The target is a NifU-like protein from Planctomycetaceae.

Target sequence: MGRFSDVLMDHFTYPRNSGALEAPDRVGLAGSPGQGPFMSLHLRLEGRTVAAARFQTYGCGASIAAGSMLTEMVVGRTVDECRALTAERLSEALEGFPPDKLHCPVLAVAALHRALEGDA

Starting minibinder sequence: SRLKRIAREIFELLDSIDSALKKPGLSEKTIARVRRHKARINRLIDELPKPPEQSRISRRQLRMFIAEYDRKVN

Computed backbone of the complex, before any changes:
């Protein structure tokens, strides 16, 4: 079926950065565990740069792809660059989500923004 | 590849379950379909190629999704 891109399917099949960090500098939590899609994002910082990222999620396969791409987009970037990341840019990186899955990139970016709340 | 074909089938079944569970007040037909899809996903998980050839979607992650779906239909 063509409703999900090949790049999105690659990030589902081979998720980058799945899991958790033992001692994260930042944690972002978005969604409602037990009630719907949920994502946690762990970040390690070196100065103002994201040095490592890991994600865990419950939801659908598209949420796994969103977390995988998000973590690839943020490693090596500054906190300010990560704060500017939008769900639209994440969706474009995965070559689009169908309308009924637009909550997946929103969930991932929400976890990122929560992880970066406050002065970093 | 065998991994990519199995992963795509799992993805599509997960997508179908997610769509079915978005509706409140699940019908008996919907519950039966979710249970059939869960059974098929479990069989496909057993057919996933063994690590360590590549980092890939984990059986544990997929089974956790299935367990959460069980909570929604019980």
């Amino acid at each position: 079926m063509g409703r999900f891109s090949d790049v999105l399917m690659d990030h589902f099949t081979y998720p980058r950065n799945s899991g958790a960090l033992e001692a994260p500098d930042r944690v972002g939590l978005a969604g409602s565990p037990g009630q719907g899609p949920f994502m946690s994002l762990h970040l390690r910082l070196e100065g103002r740069t994201v040095a490592a990222a890991r994600f865990q999620t419950y939801g659908c396969g598209a949420s796994i792809a969103a977390g995988s791409m998000l973590t690839e987009m943020v490693v090596g970037r500054t906190v300010d660059e990560c704060r500017a990341l939008t769900a639209e840019r994440l969706s474009e990186a995965l070559e689009g989500f169908p309308p009924d899955k637009l909550h997946c990139p929103v969930l991932a970016v929400a976890a990122l923004h929560r992880a970066l709340e406050g002065d970093a | 590849s065998r991994l990519k074909r199995i992963a795509r089938e799992i993805f599509e079944l997960l997508d179908s379950i997610d769509s079915a569970l978005k509706k409140p007040g699940l019908s008996e037909k919907t519950i039966a379909r979710v249970r059939r899809h869960k059974a098929r996903i479990n069989r496909l998980i057993d057919e996933l190629p063994k690590p360590p050839e590549q980092s890939r979607i984990s059986r544990r992650q997929l089974r956790m999704f299935i367990a959460e779906y069980d909570r929604k239909v019980n």

Both the structures and the binding changes described here come from a computational model, not from measurement.

L14I, in the binder's first helix, is predicted to weaken binding relative to the starting design. Leu14 rests against the target's Phe12, whereas isoleucine meets the target's Cys60 instead, and hydrogen bonds from binder Ile57 and Tyr69 to the target backbone disappear. Both side chains are hydrophobic and equal in size, so shape probably matters here. The starting design remains the template, the best design so far on which the next variant is built.

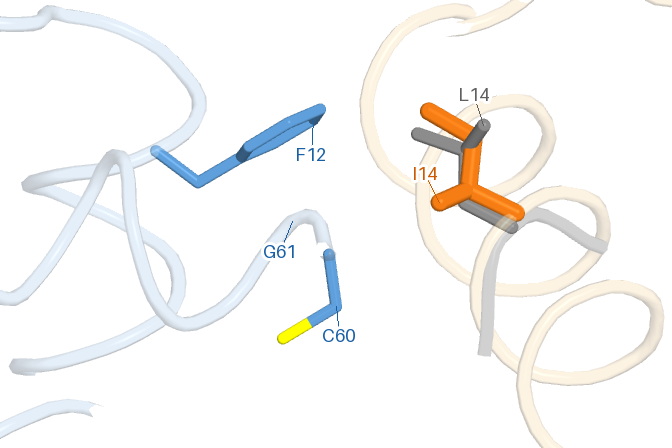
L14I, with the old side chain in gray, the new one in orange and target residues Phe12, Cys60 and Gly61 in blue. In every panel, a dashed line is a polar contact in that particular model; some don't hold up in repeat predictions, and the text doesn't count them.

Q61L+K72E, in the third helix, is expected to enhance affinity. Gln61 hydrogen-bonds to the backbone of target Thr57. Leucine gives up that bond but keeps the contact with target Ile64 and spreads onto the target's Ser18, Phe55 and Gln56. Lys72 only grazes the target, while Glu72 hydrogen-bonds to its Tyr58. Better nonpolar packing and the new bond may both help, though their effects can't be separated here. This variant becomes the template.

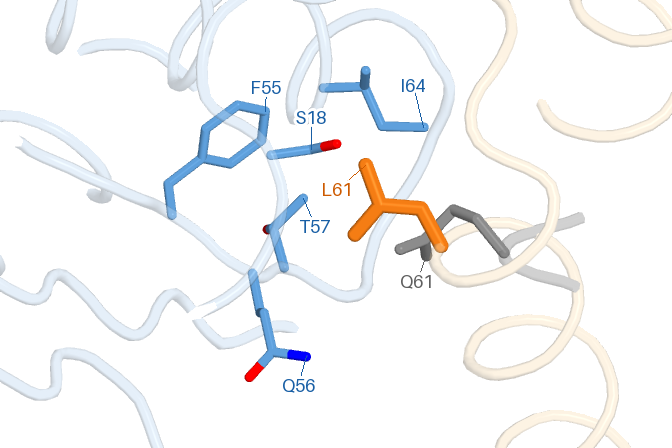
Q61L among target residues Ser18, Phe55, Gln56, Thr57 and Ile64.

L3A brings a predicted loss. Near the start of the first helix, Leu3 lies against the target's Thr13 and Tyr14, and alanine makes no lasting contact in its place. A lone methyl group is probably too short to cover this patch, so leucine stays.

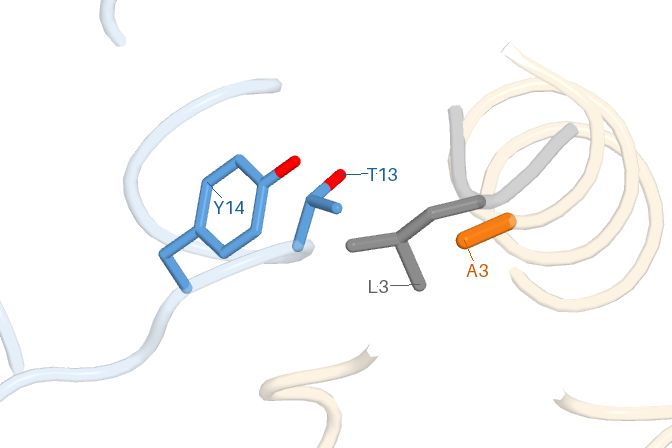
L3A beside target residues Thr13 and Tyr14.

I57L leaves predicted binding about the same. This residue sits in the loop before the third helix, where isoleucine touches target Thr13 and shares a backbone hydrogen bond with it. Leucine preserves the bond and moves its side-chain contacts to the target's Phe12 and Pro15. That looks like an even trade, and the template keeps isoleucine.

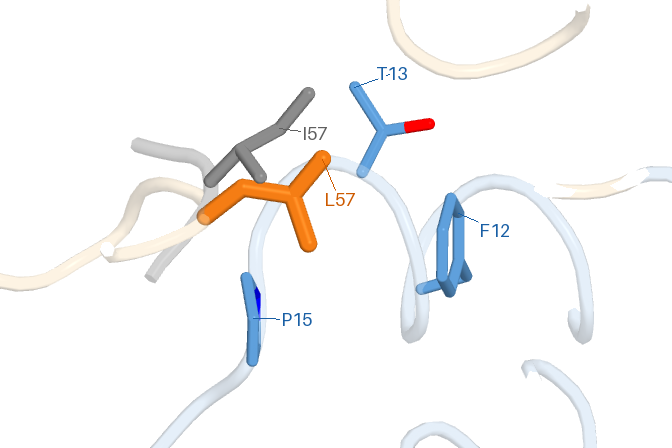
I57L with target residues Phe12, Thr13 and Pro15.

In the same loop, R56I+S58L is computed to be neutral. Arg56 leans on target Tyr14, a contact that isoleucine doesn't maintain. Leu58 reaches the target's Phe12, Thr13 and Pro15, where serine had hardly engaged the surface, but binder Ile57 loses its backbone hydrogen bond. The gains and losses may cancel, and neither substitution is kept.

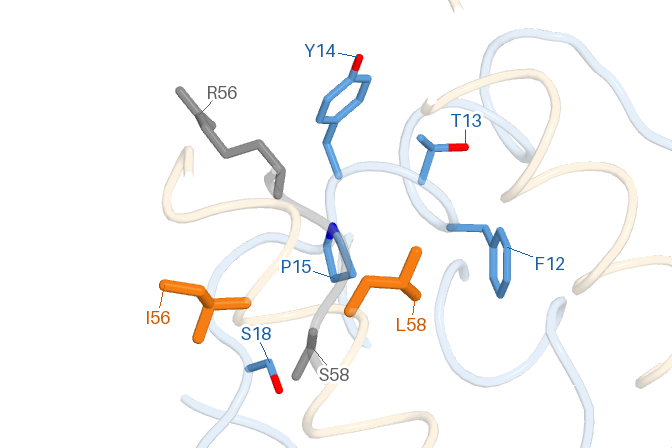
R56I+S58L near target residues Phe12, Thr13, Tyr14, Pro15 and Ser18.

L61K+E68F is predicted to bind far worse than the template. Lys61 hydrogen-bonds to target Ser18 but gives up leucine's packing against the target's Phe55, Gln56 and Ile64. Farther along the third helix, replacing Glu68 with phenylalanine exchanges contacts with target Phe38 and Tyr58 for Gly36 and Gly59. A charge in a spot that accommodates leucine is a plausible cost, although either substitution could be responsible.

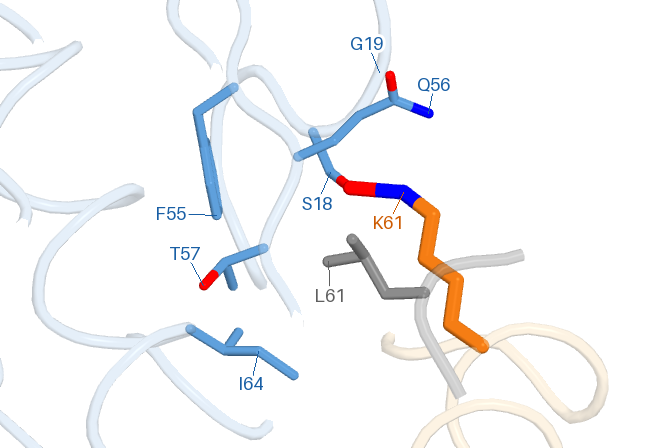
L61K surrounded by target residues including Ser18, Phe55, Gln56 and Ile64.

K22E+M64F is expected to reduce affinity. In the first helix, Lys22 hydrogen-bonds to the backbone of target Asp100. Glutamate removes a positive charge close to target Lys101, but it can't donate that bond and finds no stable partner. In the third helix, Phe64 retains methionine's contact with target Phe38 while losing Gln56 and Thr57. Both positions give something up, so the blame can't be assigned to one.

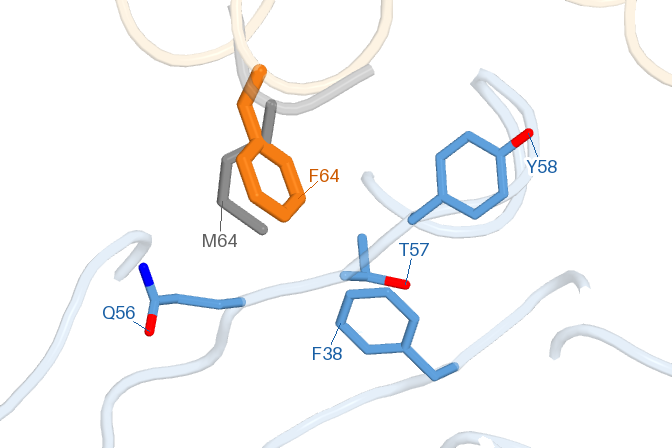
M64F with target residues Phe38, Gln56, Thr57 and Tyr58.

With P52N, predicted affinity is essentially unchanged. Neither proline nor asparagine makes a persistent contact with the target from this loop position. Proline restricts the backbone much more than asparagine does, but the interface appears not to depend on that rigidity. The template keeps Pro52.

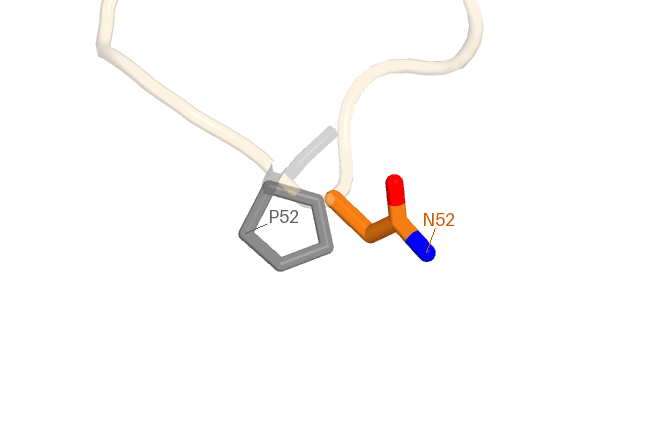
P52N, with no target residue close enough to be drawn.

D18A+Y69S is computed to be unfavorable. Asp18, in the first helix, touches target Cys60 and forms a salt bridge with target Lys101, while the uncharged alanine only brushes them. In the third helix, Ser69 still contacts target Tyr58, as tyrosine did. The missing salt bridge is the more obvious explanation, but the smaller side chain at 69 could also contribute.

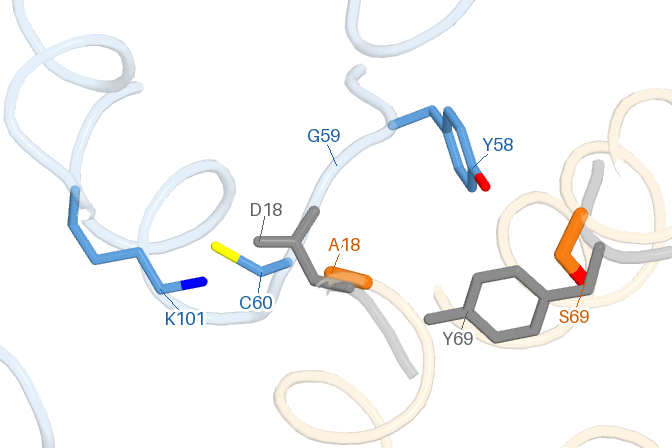
D18A+Y69S alongside target residues Tyr58, Gly59, Cys60 and Lys101.

F65K produces a large predicted loss. From the third helix, Phe65 covers the target stretch from Thr57 to Cys60, along with target Ile64. Lysine keeps only the Gly59 contact, and the binder's neighboring Leu61, Met64 and Glu68 each lose some packing too. A flexible, charged chain seems a poor replacement for a broad ring lying against this surface.

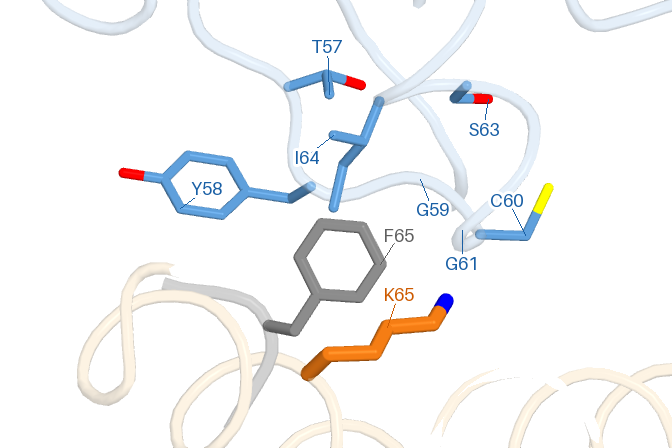
F65K with target residues including Thr57, Tyr58, Gly59, Cys60 and Ile64.

D15N+E68D is predicted to weaken binding sharply. Asp15, in the first helix, forms salt bridges with the target's Arg3 and Lys101. Asparagine is similar in size but has no charge, and both bridges vanish. Shortening Glu68 to aspartate preserves its contact with target Tyr58 but loses Phe38. The lost charge pairing is a likely cause, though this variant doesn't isolate it.

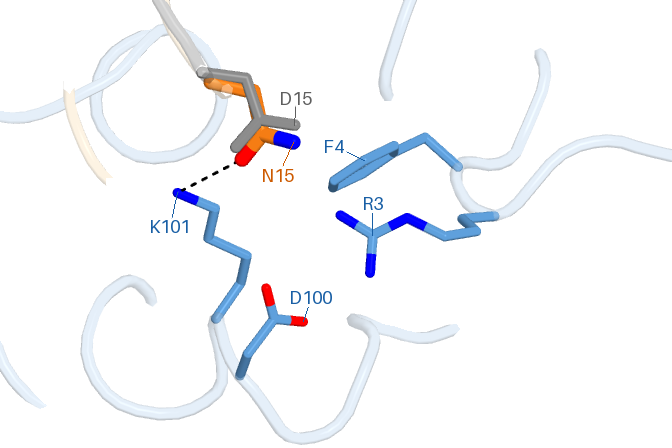
D15N near target residues Arg3, Phe4, Asp100 and Lys101.

I57T is expected to have little effect on affinity. Threonine touches target Ser18, replacing isoleucine's packing and backbone hydrogen bond with target Thr13. Taken with the leucine variant, this suggests that the loop can settle against the target in several comparable ways. Ile57 stays in the template.

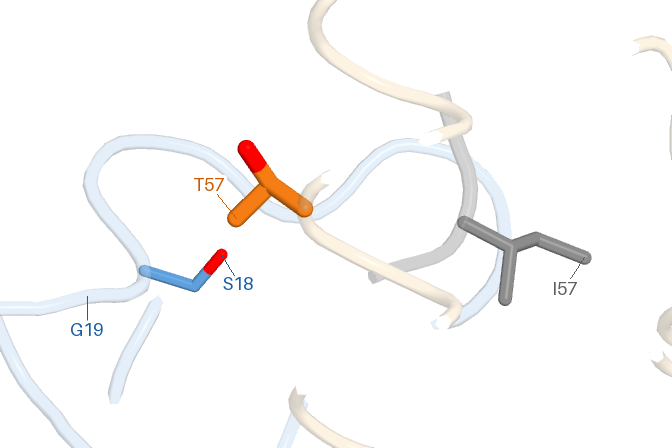
I57T beside target residues Ser18 and Gly19, with the old binder laid onto the new pose.

M64I is predicted to strengthen binding. Methionine touches the target's Phe38, Gln56 and Thr57, while isoleucine keeps only Gln56. Elsewhere, binder Glu68 gains a hydrogen bond to the backbone of target Gly34, and binder Glu72 loses its bond to target Tyr58. These contacts don't readily explain the result, although a less flexible side chain may cost less to hold in place. This variant becomes the template.

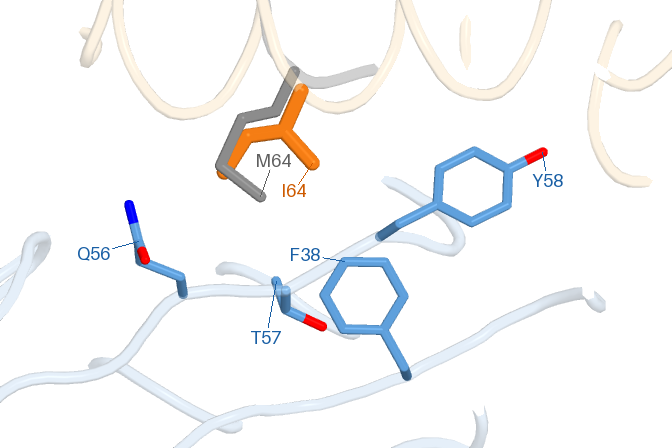
M64I with target residues Phe38, Gln56, Thr57 and Tyr58.

F65H is predicted to bind worse than this new template. Histidine retains the packing against target Tyr58, Gly59 and Ile64, and it adds hydrogen bonds to the backbone of target Gly59 and Cys60, though it no longer packs against the latter. Keeping a flat ring may be why it fares less badly than lysine. Even so, the new bonds apparently don't make up for phenylalanine's larger nonpolar face.

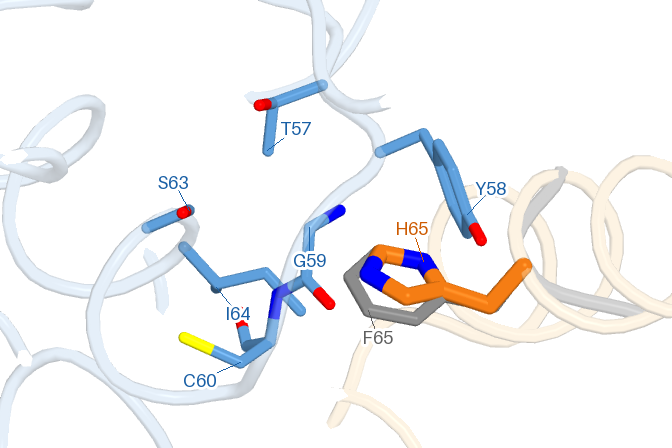
F65H among target residues including Tyr58, Gly59, Cys60 and Ile64.

K22R+F65P is computed to be strongly unfavorable. Arg22 rests against target His103 in place of lysine's hydrogen bond to the target's Asp100 backbone. Pro65 reaches target Tyr58 and Gly59 but not Cys60 or Ile64. The whole binder shifts on the target, and its Leu61 loses hold of target Phe55 and Gln56. Proline removes the aromatic ring and tends to distort helices, making it the likelier culprit, but arginine's share is unknown.

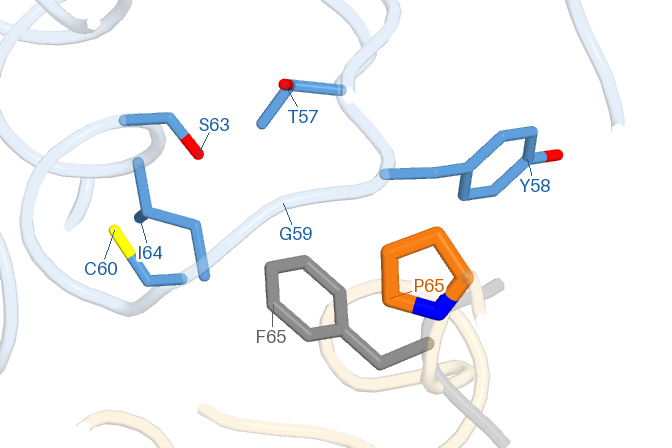
F65P with target residues including Tyr58, Gly59, Cys60 and Ile64.

Q54E+V73I yields no appreciable predicted change. In the loop, Gln54 has no regular partner on the target, and glutamate just skims the target's Pro15. In the third helix, neither valine nor isoleucine at 73 holds a contact. Both positions appear peripheral to the interface, and the substitutions are not carried forward.

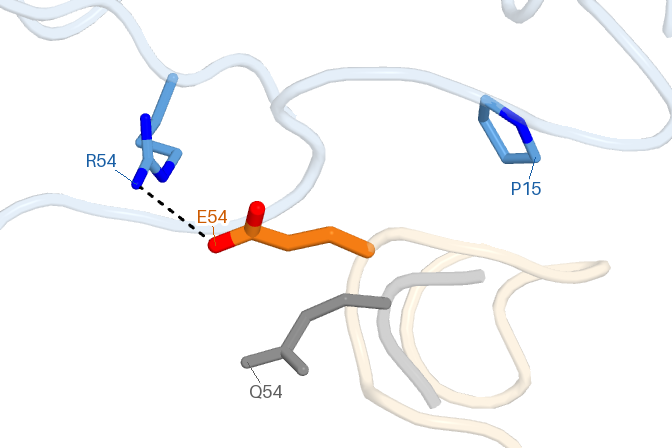
Q54E near target residues Pro15 and Arg54.

F65T is expected to reduce affinity greatly. Threonine contacts only target Tyr58, giving up phenylalanine's reach to the target's Gly59, Cys60 and Ile64. Binder Tyr69 and Glu72 pick up hydrogen bonds to the target backbone, but these evidently don't compensate. A small polar side chain probably leaves too much of this surface uncovered.

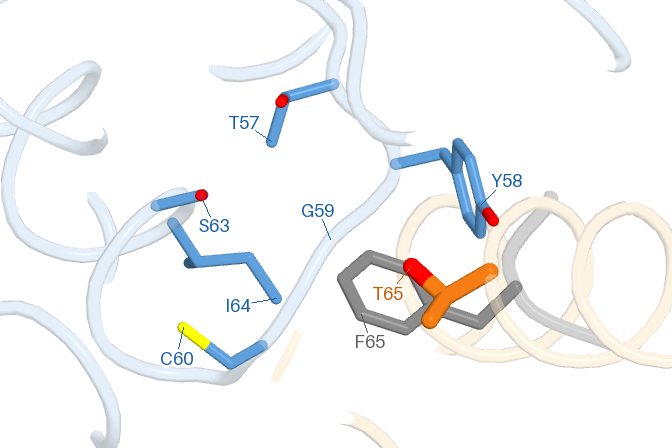
F65T beside target residues including Tyr58, Gly59, Cys60 and Ile64.

L61Y gives a predicted loss. Tyrosine hydrogen-bonds to the backbone of target Thr57 and touches target Ile64, just as the original glutamine did, while losing leucine's contacts with the target's Ser18, Phe55 and Gln56. As a single substitution, it supports the idea that compact nonpolar packing is worth more here than a hydrogen bond.

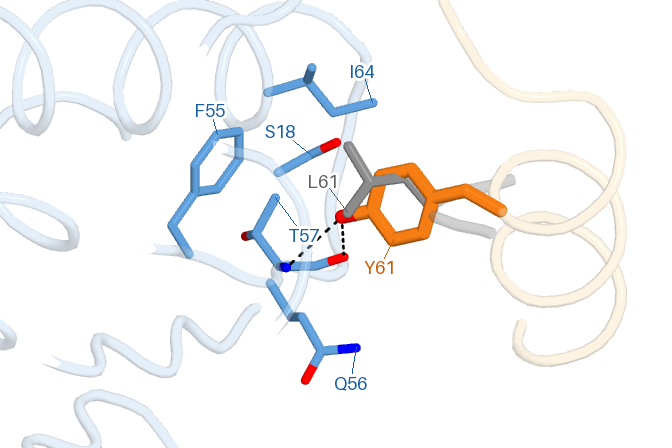
L61Y among target residues Ser18, Phe55, Gln56, Thr57 and Ile64.

K4A is predicted to bind about as well as the template. Lys4, in the first helix, makes only glancing contact with target Tyr14, and alanine has no consistent contact at all. Unlike its neighbor Leu3, this side chain seems to add little to the interface. The template is unchanged.

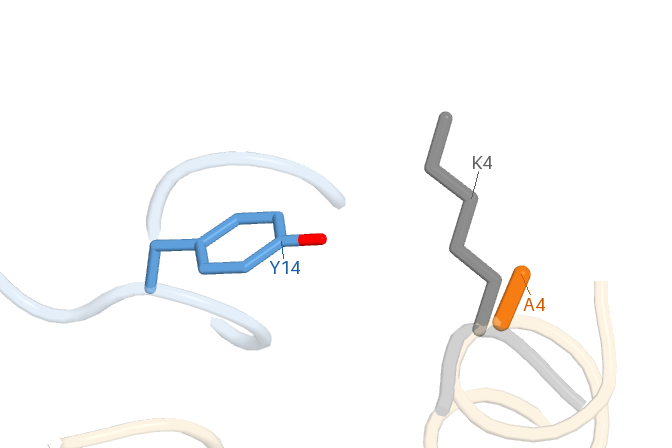
K4A next to target residue Tyr14.

The best design overall carries Q61L+M64I+K72E. It is predicted to bind far better than the starting design, and its interface is modelled with confidence.

Final sequence: SRLKRIAREIFELLDSIDSALKKPGLSEKTIARVRRHKARINRLIDELPKPPEQSRISRRLLRIFIAEYDREVN

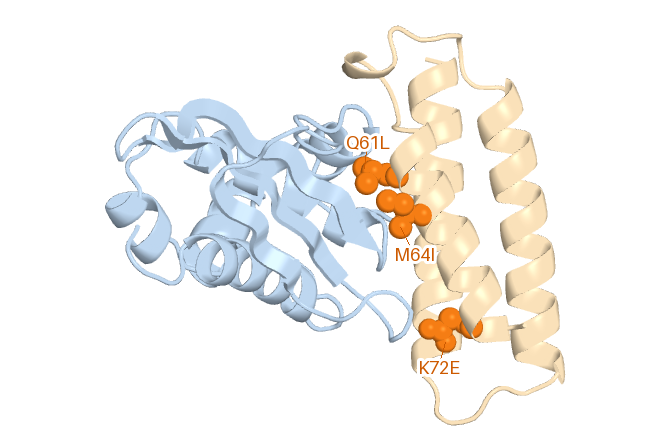
The final complex, with the target in pale blue, the binder in pale orange and the side chains of Q61L+M64I+K72E as orange spheres.

Against this target, the predictions favor a binder that combines well-fitted hydrophobic side chains with acidic ones. On the first helix, Leu3, Ala7, Ile10, Phe11 and Leu14 cover the area around the target's Phe12 and Thr13. Leucine is preferred over alanine at 3 and over isoleucine at 14, while Phe11 packs extensively but is untested. Asp15 and Asp18 pair with target Lys101, Asp15 also with target Arg3, and Lys22 bonds to the backbone of target Asp100. These charged residues look worth keeping, though the evidence comes from paired substitutions.

On the third helix, the clearest preference is for a large nonpolar ring at 65, where phenylalanine beats every replacement tried. Position 61 favors leucine, and position 64 favors isoleucine over methionine. Glu68 is sensible to retain, since both paired variants that replace it show large predicted losses, while the separate value of Glu72 is unknown. Binder positions 4, 52, 54, 56 to 58 and 73 tolerate the substitutions tried without a predicted gain. The predictions argue against neutralizing the first helix's interface aspartates, putting a small, charged or helix-breaking residue at 65, and trading nonpolar packing at 61 or 65 for hydrogen bonds.